Side-chain recognition between an antibody Fv and a DUF4265 protein

The target was a DUF4265 domain-containing protein from Bacillales, or possibly one domain of it: MCFSKRYVWIEAEIWPEGLSDCKDDNTDVIVVFPDRSKWIATVFTYQNIETVRQKNIQTGECMNGAYFALSNMVLVDIISRERIEQLIDHLIKHDNFQSVFNRYPDVDAEDDENYPGGFFITEESLSSLETLAQ

The starting binder was an antibody Fv with a heavy chain (HC) and a light chain (LC): VH: EVQLVQSGAEVKKPGESLKISCKGSGYTFTSSYIGWVRQMPGKGLEWMGIIYPRYDKKRYSPSFQGQVTISADKSITTAYLQWSSLKASDTAMYYCARIRGFFSMAYWGQGTLVTVSS VL: DIVMTQTPLSSPVTLGQPASISCRSSQSSLEVWDWLHLSWLQQRPGQPPRLLIYDLDRRLSGVPDRFSGSGAGTDFTLKISRVEAEDVGVYYCMQYEDFPYTFGGGTKVEIK

Computed backbone of the complex, before any changes:
Amino acid sequence: MCFSKRYVWIEAEIWPEGLSDCKDDNTDVIVVFPDRSKWIATVFTYQNIETVRQKNIQTGECMNGAYFALSNMVLVDIISRERIEQLIDHLIKHDNFQSVFNRYPDVDAEDDENYPGGFFITEESLSSLETLAQ
Amino acid sequence: EVQLVQSGAEVKKPGESLKISCKGSGYTFTSSYIGWVRQMPGKGLEWMGIIYPRYDKKRYSPSFQGQVTISADKSITTAYLQWSSLKASDTAMYYCARIRGFFSMAYWGQGTLVTVSS
Amino acid sequence: DIVMTQTPLSSPVTLGQPASISCRSSQSSLEVWDWLHLSWLQQRPGQPPRLLIYDLDRRLSGVPDRFSGSGAGTDFTLKISRVEAEDVGVYYCMQYEDFPYTFGGGTKVEIK
Repeated sequence: MCFSKRYVWIEAEIWPEGLSDCKDDNTDVIVVFPDRSKWIATVFTYQNIETVRQKNIQTGECMNGAYFALSNMVLVDIISRERIEQLIDHLIKHDNFQSVFNRYPDVDAEDDENYPGGFFITEESLSSLETLAQ
Repeated sequence: EVQLVQSGAEVKKPGESLKISCKGSGYTFTSSYIGWVRQMPGKGLEWMGIIYPRYDKKRYSPSFQGQVTISADKSITTAYLQWSSLKASDTAMYYCARIRGFFSMAYWGQGTLVTVSS
Repeated sequence: DIVMTQTPLSSPVTLGQPASISCRSSQSSLEVWDWLHLSWLQQRPGQPPRLLIYDLDRRLSGVPDRFSGSGAGTDFTLKISRVEAEDVGVYYCMQYEDFPYTFGGGTKVEIK
């Protein structure tokens, strides 16, 4: 019996300062599986949502902080490699990984309607993506 | 369509400052990083550093740490490479490239030639 | 830092004949899979670099199928099955497995 392998890339680890605060930060996370598929989500701490909202009020982004949304966002209590790997393994075990992580597109697919989230920016488009992903 | 348009060629003297730009268009600001690459005359490509404009996070390759400043203005989707005091050895072609995390560089700017001579 | 070593430095080739460019990394993959996140770039005279191959062996759209990438462990190869006049230039491998990303020294392909 072979345990499933996966590689976890964490954006915050590429910066020399690392995470600014494990309870108040966010990071992109990419998971690579043996079939060479790559999957991405953005992980936020619960506390970091308010921090981002305050920044958006100051910058005018997101209607001056009136809303916040990302298509592949997941919230955690703290950000660490250990917690992120635990999150990933939990989502895989409970068959929820694909509902949280989006397929990371190939280089060419960014300008192509073949990947989810291309020209689909409505609620009906999200339902259609579920159908296409079968 | 993704495009990276760099500022024009520069002719400078040693000791002068310089800031060159790389303007991205045709993609979302938060989906990409910008890298800077140097090519000295007749030489290969050298990675200088990377910036994530969303949070102004940056990392320099060791040989460039302290030699240049990488910055960005996300409101106009523009990255910058800056010298406070140019040297003749800074004479080179400078490219910007779009990077998506753990992903290859498919989109390159046209290059900015910087010539530093007394 | 992962060092990328390219050979040969120069590859003069007769039109229509194959060319083979090697790239060796100082480290194997960070993953258990026997491949490296590696790209091949082409730089034609007077032009910016152009991506040909990414993720070891995936050809970018619009790149002719005479270009192919392969490799395992620390040894990687770009092949051009039939060199054409437009293939003249310098070819670079680049790893993006671990920061800082690094380039090979380049291989000049020219027609003899």

All structures and binding outcomes here were computed, not measured. Numbering runs sequentially along each chain and follows no antibody scheme. Binder residues always carry HC or LC, and unprefixed residues belong to the target.

The site combined exposed aromatic side chains with scattered charges. In the starting model, HC CDR1 and CDR2 met W15 and the acidic residues E11, D25 and D28. HC CDR3 lay across the strand residues Y7, W9 and V32 and reached the stretch from Y104 to V107. The LC covered K5 to Y7 and paired aspartates with R36 and K38. Each mutant was made from, and compared with, the best design so far, called the baseline.

HC R54D, in CDR2, had no appreciable predicted effect. The arginine had only grazed L70, and the aspartate found no lasting partner. A salt bridge from HC K74 to E61 also disappeared, so neither contact seemed to contribute much in this pose. The starting design remained the baseline.

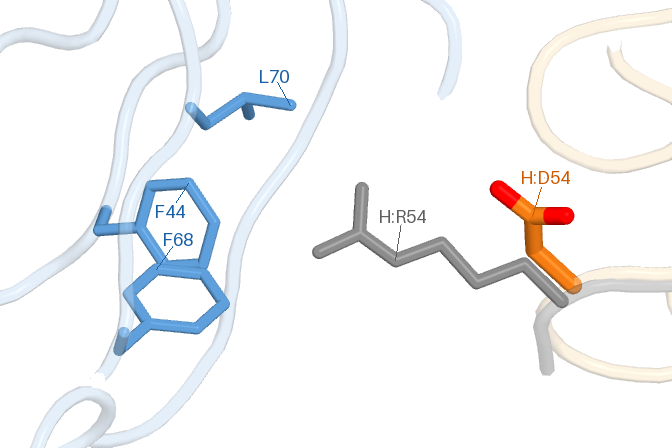
HC R54D is shown near F44, F68 and L70, with the old side chain in gray, the new one in orange and target residues in blue. Each close-up shows one of several predicted models, with close polar atoms joined by dashes; the text counts only contacts that most of the models share.

The mutant combining HC Y33S with LC D57L was predicted to bind far more weakly. HC Y33, in CDR1, had rested against E11 and W15 while hydrogen bonding to D28, and the framework residue LC D57 had formed a salt bridge with R36. Serine lacks the reach of tyrosine, and leucine cannot pair with a charge. Either loss could have been responsible, but the mutant could not be placed reliably on the target, leaving its contacts unknown.

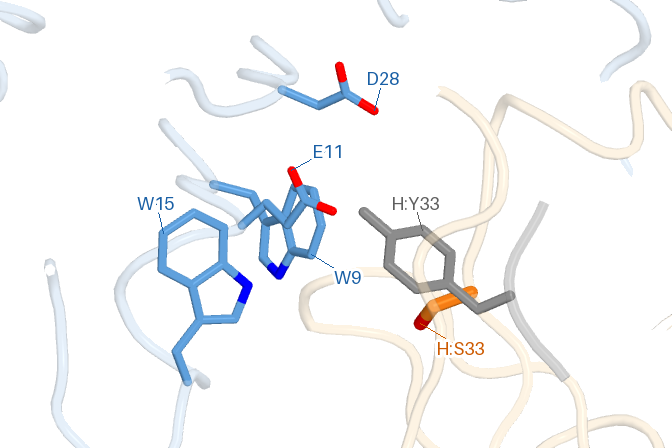
HC Y33S is shown with target W9, E11, W15 and D28.

HC Y33T with LC Y54G scored far below the baseline, and its binding mode was likewise uncertain. Besides the HC tyrosine, this mutant gave up a ring in LC CDR2 that had leaned on V107. The shared loss of HC Y33 suggested that a small hydroxyl-bearing residue could not replace an aromatic ring beside W15, although that position was never changed alone.

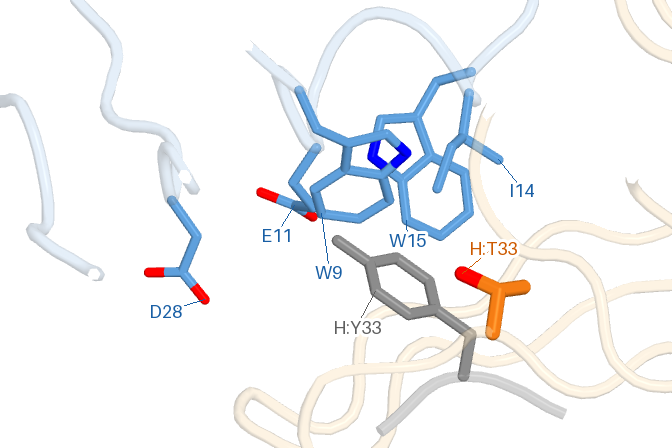
HC Y33T is shown with target W9, E11, I14, W15 and D28.

Together, LC Y54F and LC S61N were computed to be roughly neutral. The phenylalanine lay against D106, whereas the tyrosine had touched V107. In the framework, the asparagine made no stable contact, and the hydrogen bond from the LC S61 backbone to D108 was lost. Both that bond and the tyrosine hydroxyl appeared dispensable.

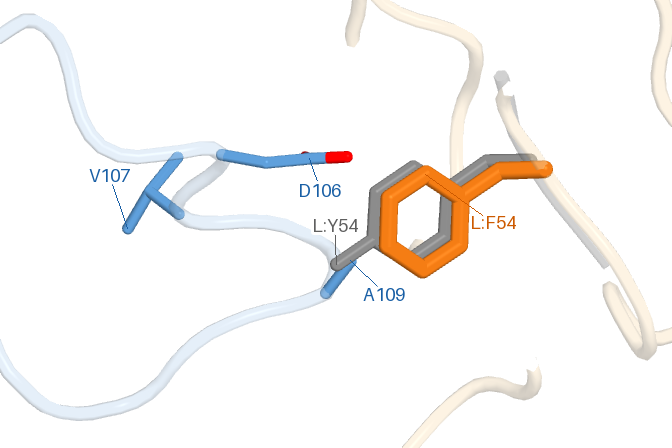
LC Y54F appears beside target D106, V107 and A109.

HC K57R with HC R100Y scored about level with the baseline. The new CDR2 arginine kept the lysine's contact with W15 and its salt bridge to D25, and also paired with E11. In CDR3, the tyrosine settled against Y104, V107 and E110, replacing a backbone hydrogen bond to Y104 and contact with P105. The changes may each have been harmless, or may have offset one another.

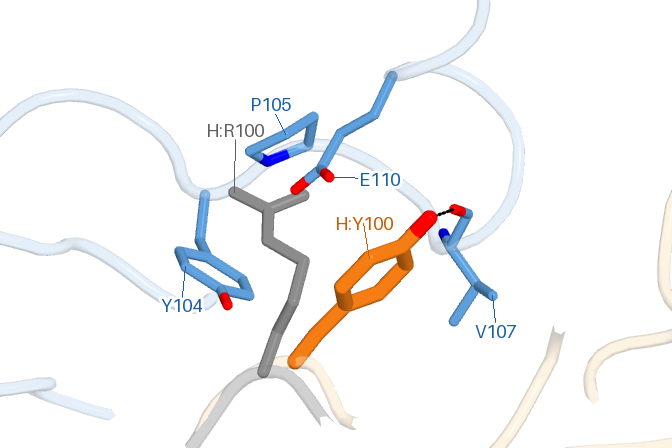
HC R100Y appears beside target Y104, P105, V107 and E110.

For HC G101P with HC S104D, both in CDR3, the predicted effect was strongly positive. The glycine had hardly reached Y104, whereas the proline sat against W9 and its backbone hydrogen bonded to Y104. The aspartate contacted V107, where the serine had had no regular partner. Elsewhere, HC Y33 gained contact with W9 and I14, and HC R100 traded packing against P105 for a hydrogen bond to its backbone. Proline restricts a backbone that glycine leaves flexible and offers a nonpolar ring to aromatic neighbors, so it may have steadied the loop while filling space. The credit nevertheless belonged to the pair, and both changes entered the baseline.

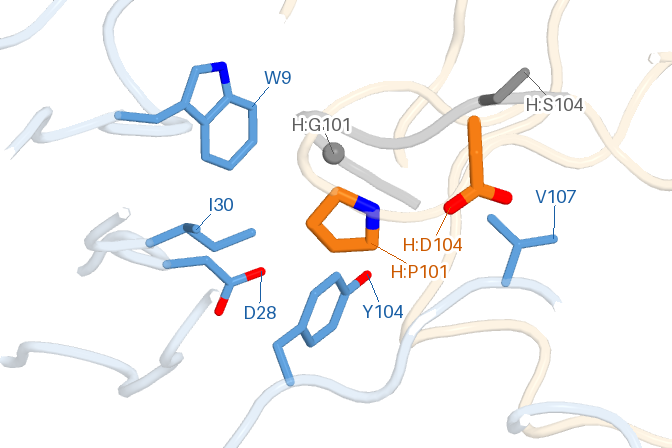
HC G101P and HC S104D are drawn with target W9, D28, I30, Y104 and V107.

The framework change LC L36E was computed to be unfavorable. Leucine had lain against the ring of Y7, while glutamate abandoned it and merely brushed R36. The likely cost was the exchange of a nonpolar contact for a charge that formed no salt bridge.

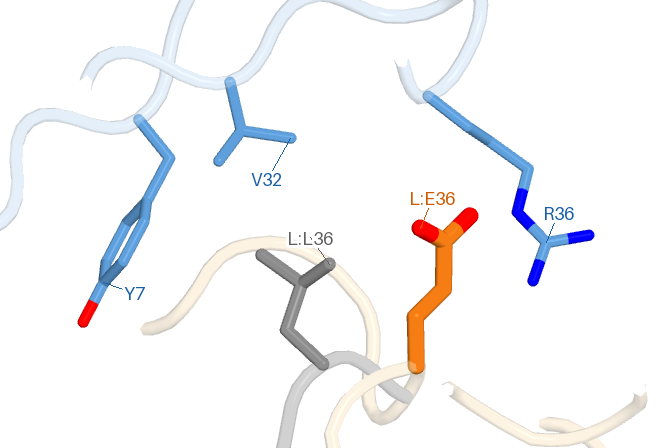
LC L36E is drawn with target Y7, V32 and R36.

HC Y55M with LC E31L left predicted binding essentially unchanged. Methionine touched N26 without the tyrosine's hydrogen bond, while the neighboring HC R54 gained a hydrogen bond to N26 and a salt bridge to D28, perhaps in compensation. In LC CDR1, leucine rested on Y7 as glutamate had, suggesting that this contact did not depend on charge. Neither change was kept.

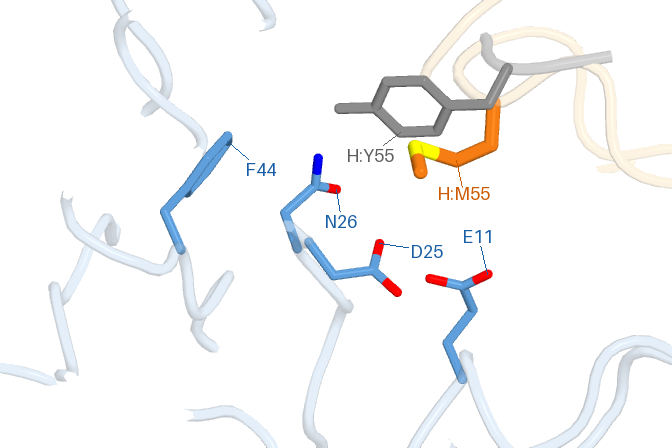
HC Y55M is shown among target E11, D25, N26 and F44.

The mutant carrying HC F102L and LC L56M was predicted to bind more tightly and became the baseline. The CDR3 leucine retained the phenylalanine's contacts with Y7, W9 and K38 but no longer reached I30 or V32. The methionine in LC CDR2 just skimmed R36, from a position that had made no consistent contact. HC R54 gained a salt bridge to D28, HC R59 met W15 and HC F103 met K38, but the losses included the HC P101 hydrogen bond to Y104. A smaller side chain may have let the loops settle differently, yet the contacts did not clearly explain the gain or assign it to either change.

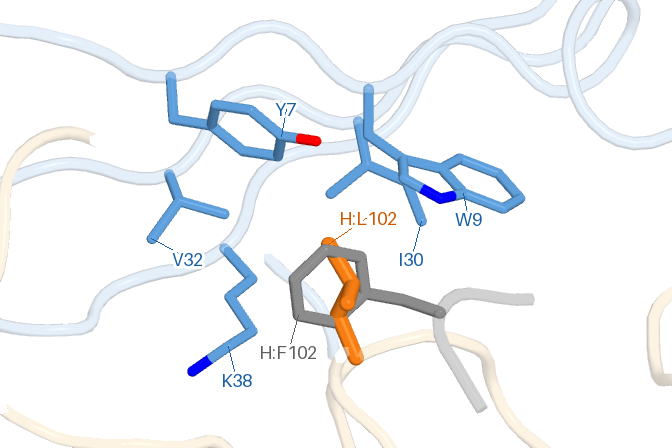
HC F102L is shown among target Y7, W9, I30, V32 and K38.

HC S32Y, in CDR1, scored about the same as the baseline. Serine had not engaged the target, whereas tyrosine reached E110, lying against it and forming a hydrogen bond. That bond may only have replaced ones the glutamate would otherwise make with water, and the change was not retained.

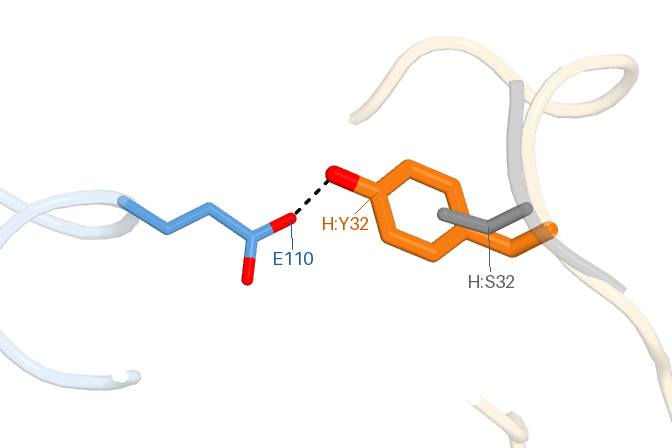
HC S32Y appears with target E110.

When HC R59Y was combined with HC D104I, the predicted effect was negative. The CDR2 arginine had hydrogen bonded to the I14 backbone and lain along W15 and P16, and tyrosine kept only the W15 contact. Isoleucine stayed against V107 and added a main-chain hydrogen bond with D106. The binder also shifted on the target, and HC R54 lost its salt bridge to D28. Release of the I14 backbone was a plausible cause, but could not be separated from the CDR3 change.

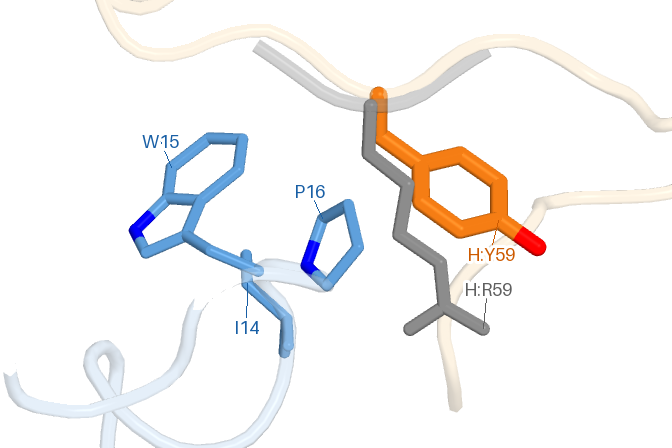
HC R59Y appears with target I14, W15 and P16.

HC I50M, in CDR2, scored below the baseline. Both side chains touched W15, so the contacts offered no explanation. The branched, less flexible isoleucine may simply have fitted the tryptophan better.

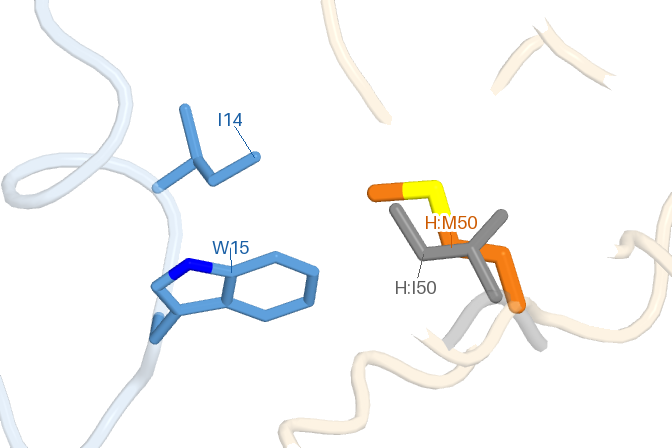
HC I50M is drawn beside target I14 and W15.

HC Y55K was computed to be favorable and was carried into the baseline. Tyrosine had touched and hydrogen bonded to N26. Lysine instead ran alongside E11, formed a salt bridge with it and donated a hydrogen bond to the N26 backbone. Nearby, HC R54 gained a hydrogen bond to N26 and HC K57 a salt bridge to E17. Methionine here had brought no gain in an earlier paired mutant, so positive charge facing this acidic patch probably mattered more than a flexible chain.

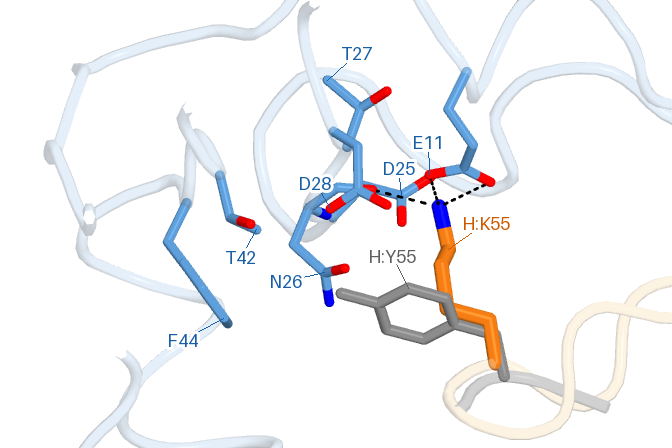
HC Y55K is drawn beside target residues including E11, D25, N26 and D28.

With HC R100G and LC D57Y, the Fv was predicted to bind more weakly. The arginine's hydrogen bond to the P105 backbone and the aspartate's salt bridge to R36 both vanished, and neither replacement engaged the target. The pose moved, HC F103 left K38 and Y104, and HC R98 lost a salt bridge to E110. Since tyrosine had earlier been tolerated in place of HC R100, a loop loosened by glycine or the lost pairing with R36 seemed likelier than a strict need for arginine.

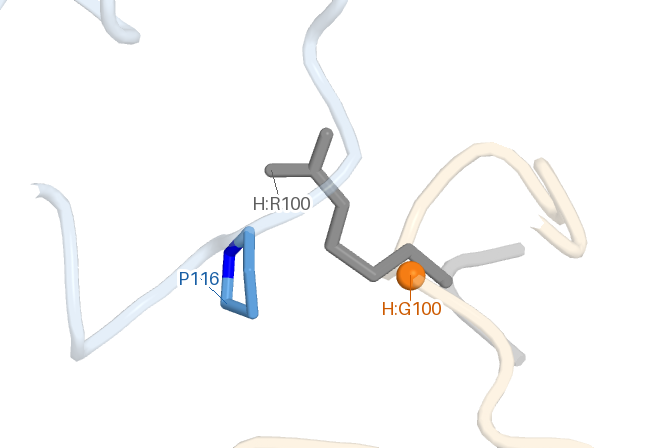
HC R100G is shown with target P116, the old binder being laid onto the new pose.

The predicted effect of HC G26M, in CDR1, was negligible. Glycine had been in marginal contact with N114, and methionine found nothing to hold, as might be expected at the rim of an interface. New polar contacts from HC R100 to E110 and from LC S61 to D108 brought no evident benefit, and the baseline stood.

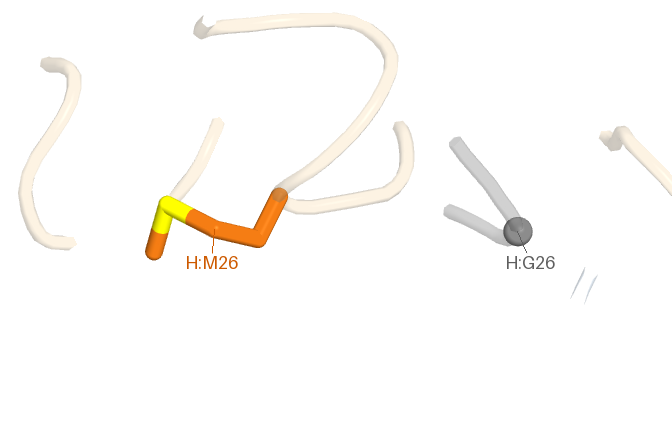
HC G26M is shown with the old binder laid onto the new pose and no target residue near enough to draw.

HC F103L with LC Y54H was predicted to bind about as tightly as the baseline. The CDR3 leucine preserved the phenylalanine's contacts with K38 and Y104, suggesting that nonpolar bulk sufficed there without a ring. Histidine, like the tyrosine in this baseline, only brushed D106 and V107. The pair was not adopted.

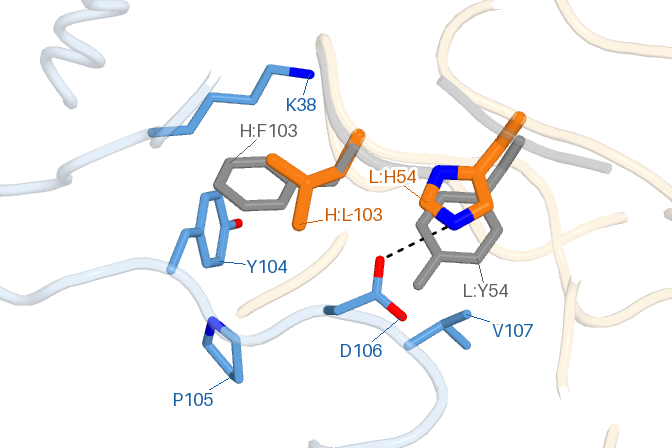
HC F103L and LC Y54H appear with target K38, Y104, P105, D106 and V107.

LC L30Y, in CDR1, scored on a par with the baseline. Leucine and tyrosine both lay against Y7, and the larger aromatic side chain apparently added nothing, so leucine stayed.

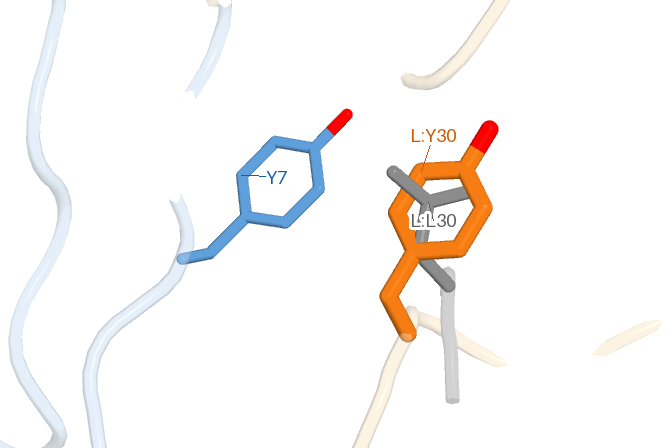
LC L30Y appears with target Y7.

The best design overall carried HC Y55K, HC G101P, HC F102L, HC S104D and LC L56M. It was predicted to bind far more tightly than the start, and its interface was modelled with confidence.

Its sequence was: VH: EVQLVQSGAEVKKPGESLKISCKGSGYTFTSSYIGWVRQMPGKGLEWMGIIYPRKDKKRYSPSFQGQVTISADKSITTAYLQWSSLKASDTAMYYCARIRPLFDMAYWGQGTLVTVSS VL: DIVMTQTPLSSPVTLGQPASISCRSSQSSLEVWDWLHLSWLQQRPGQPPRLLIYDMDRRLSGVPDRFSGSGAGTDFTLKISRVEAEDVGVYYCMQYEDFPYTFGGGTKVEIK

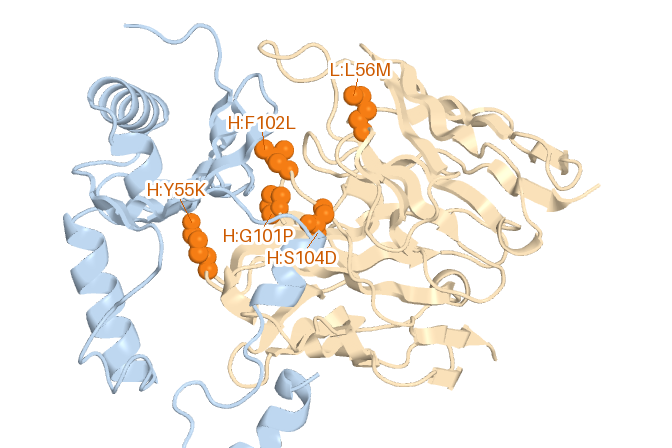
The whole final complex is shown with the target in pale blue, the binder in pale orange and the side chains that differ from the start as orange spheres.

Taken together, the predictions favored compact nonpolar side chains over the target's Y7 and W9, supplied by HC P101 and HC L102, with HC D104 against V107. The largest gain came from introducing the proline and aspartate together. Toward the acidic patch of E11, E17 and D28, they favored a basic HC CDR2, most clearly HC K55. Around W15 they favored keeping the aromatic HC Y33, the branched HC I50 and the hydrogen-bonding HC R59, although only the isoleucine was tested alone. On the LC side, the preferred design kept the nonpolar LC L36, spread LC W33 over K5 to Y7 and V32 to P34, and paired LC D55 with K38 and LC D57 with R36. LC W33 and LC D55 were never varied.

The predictions argued against glutamate in place of LC L36 and methionine in place of HC I50. On the less direct evidence of paired changes, they also discouraged shrinking HC Y33, removing the charge of LC D57, putting glycine in place of HC R100, or replacing HC R59 and HC D104 together. Larger side chains at HC G26, HC S32 and LC L30 were tolerated but gave no predicted gain in binding, even where a new contact formed.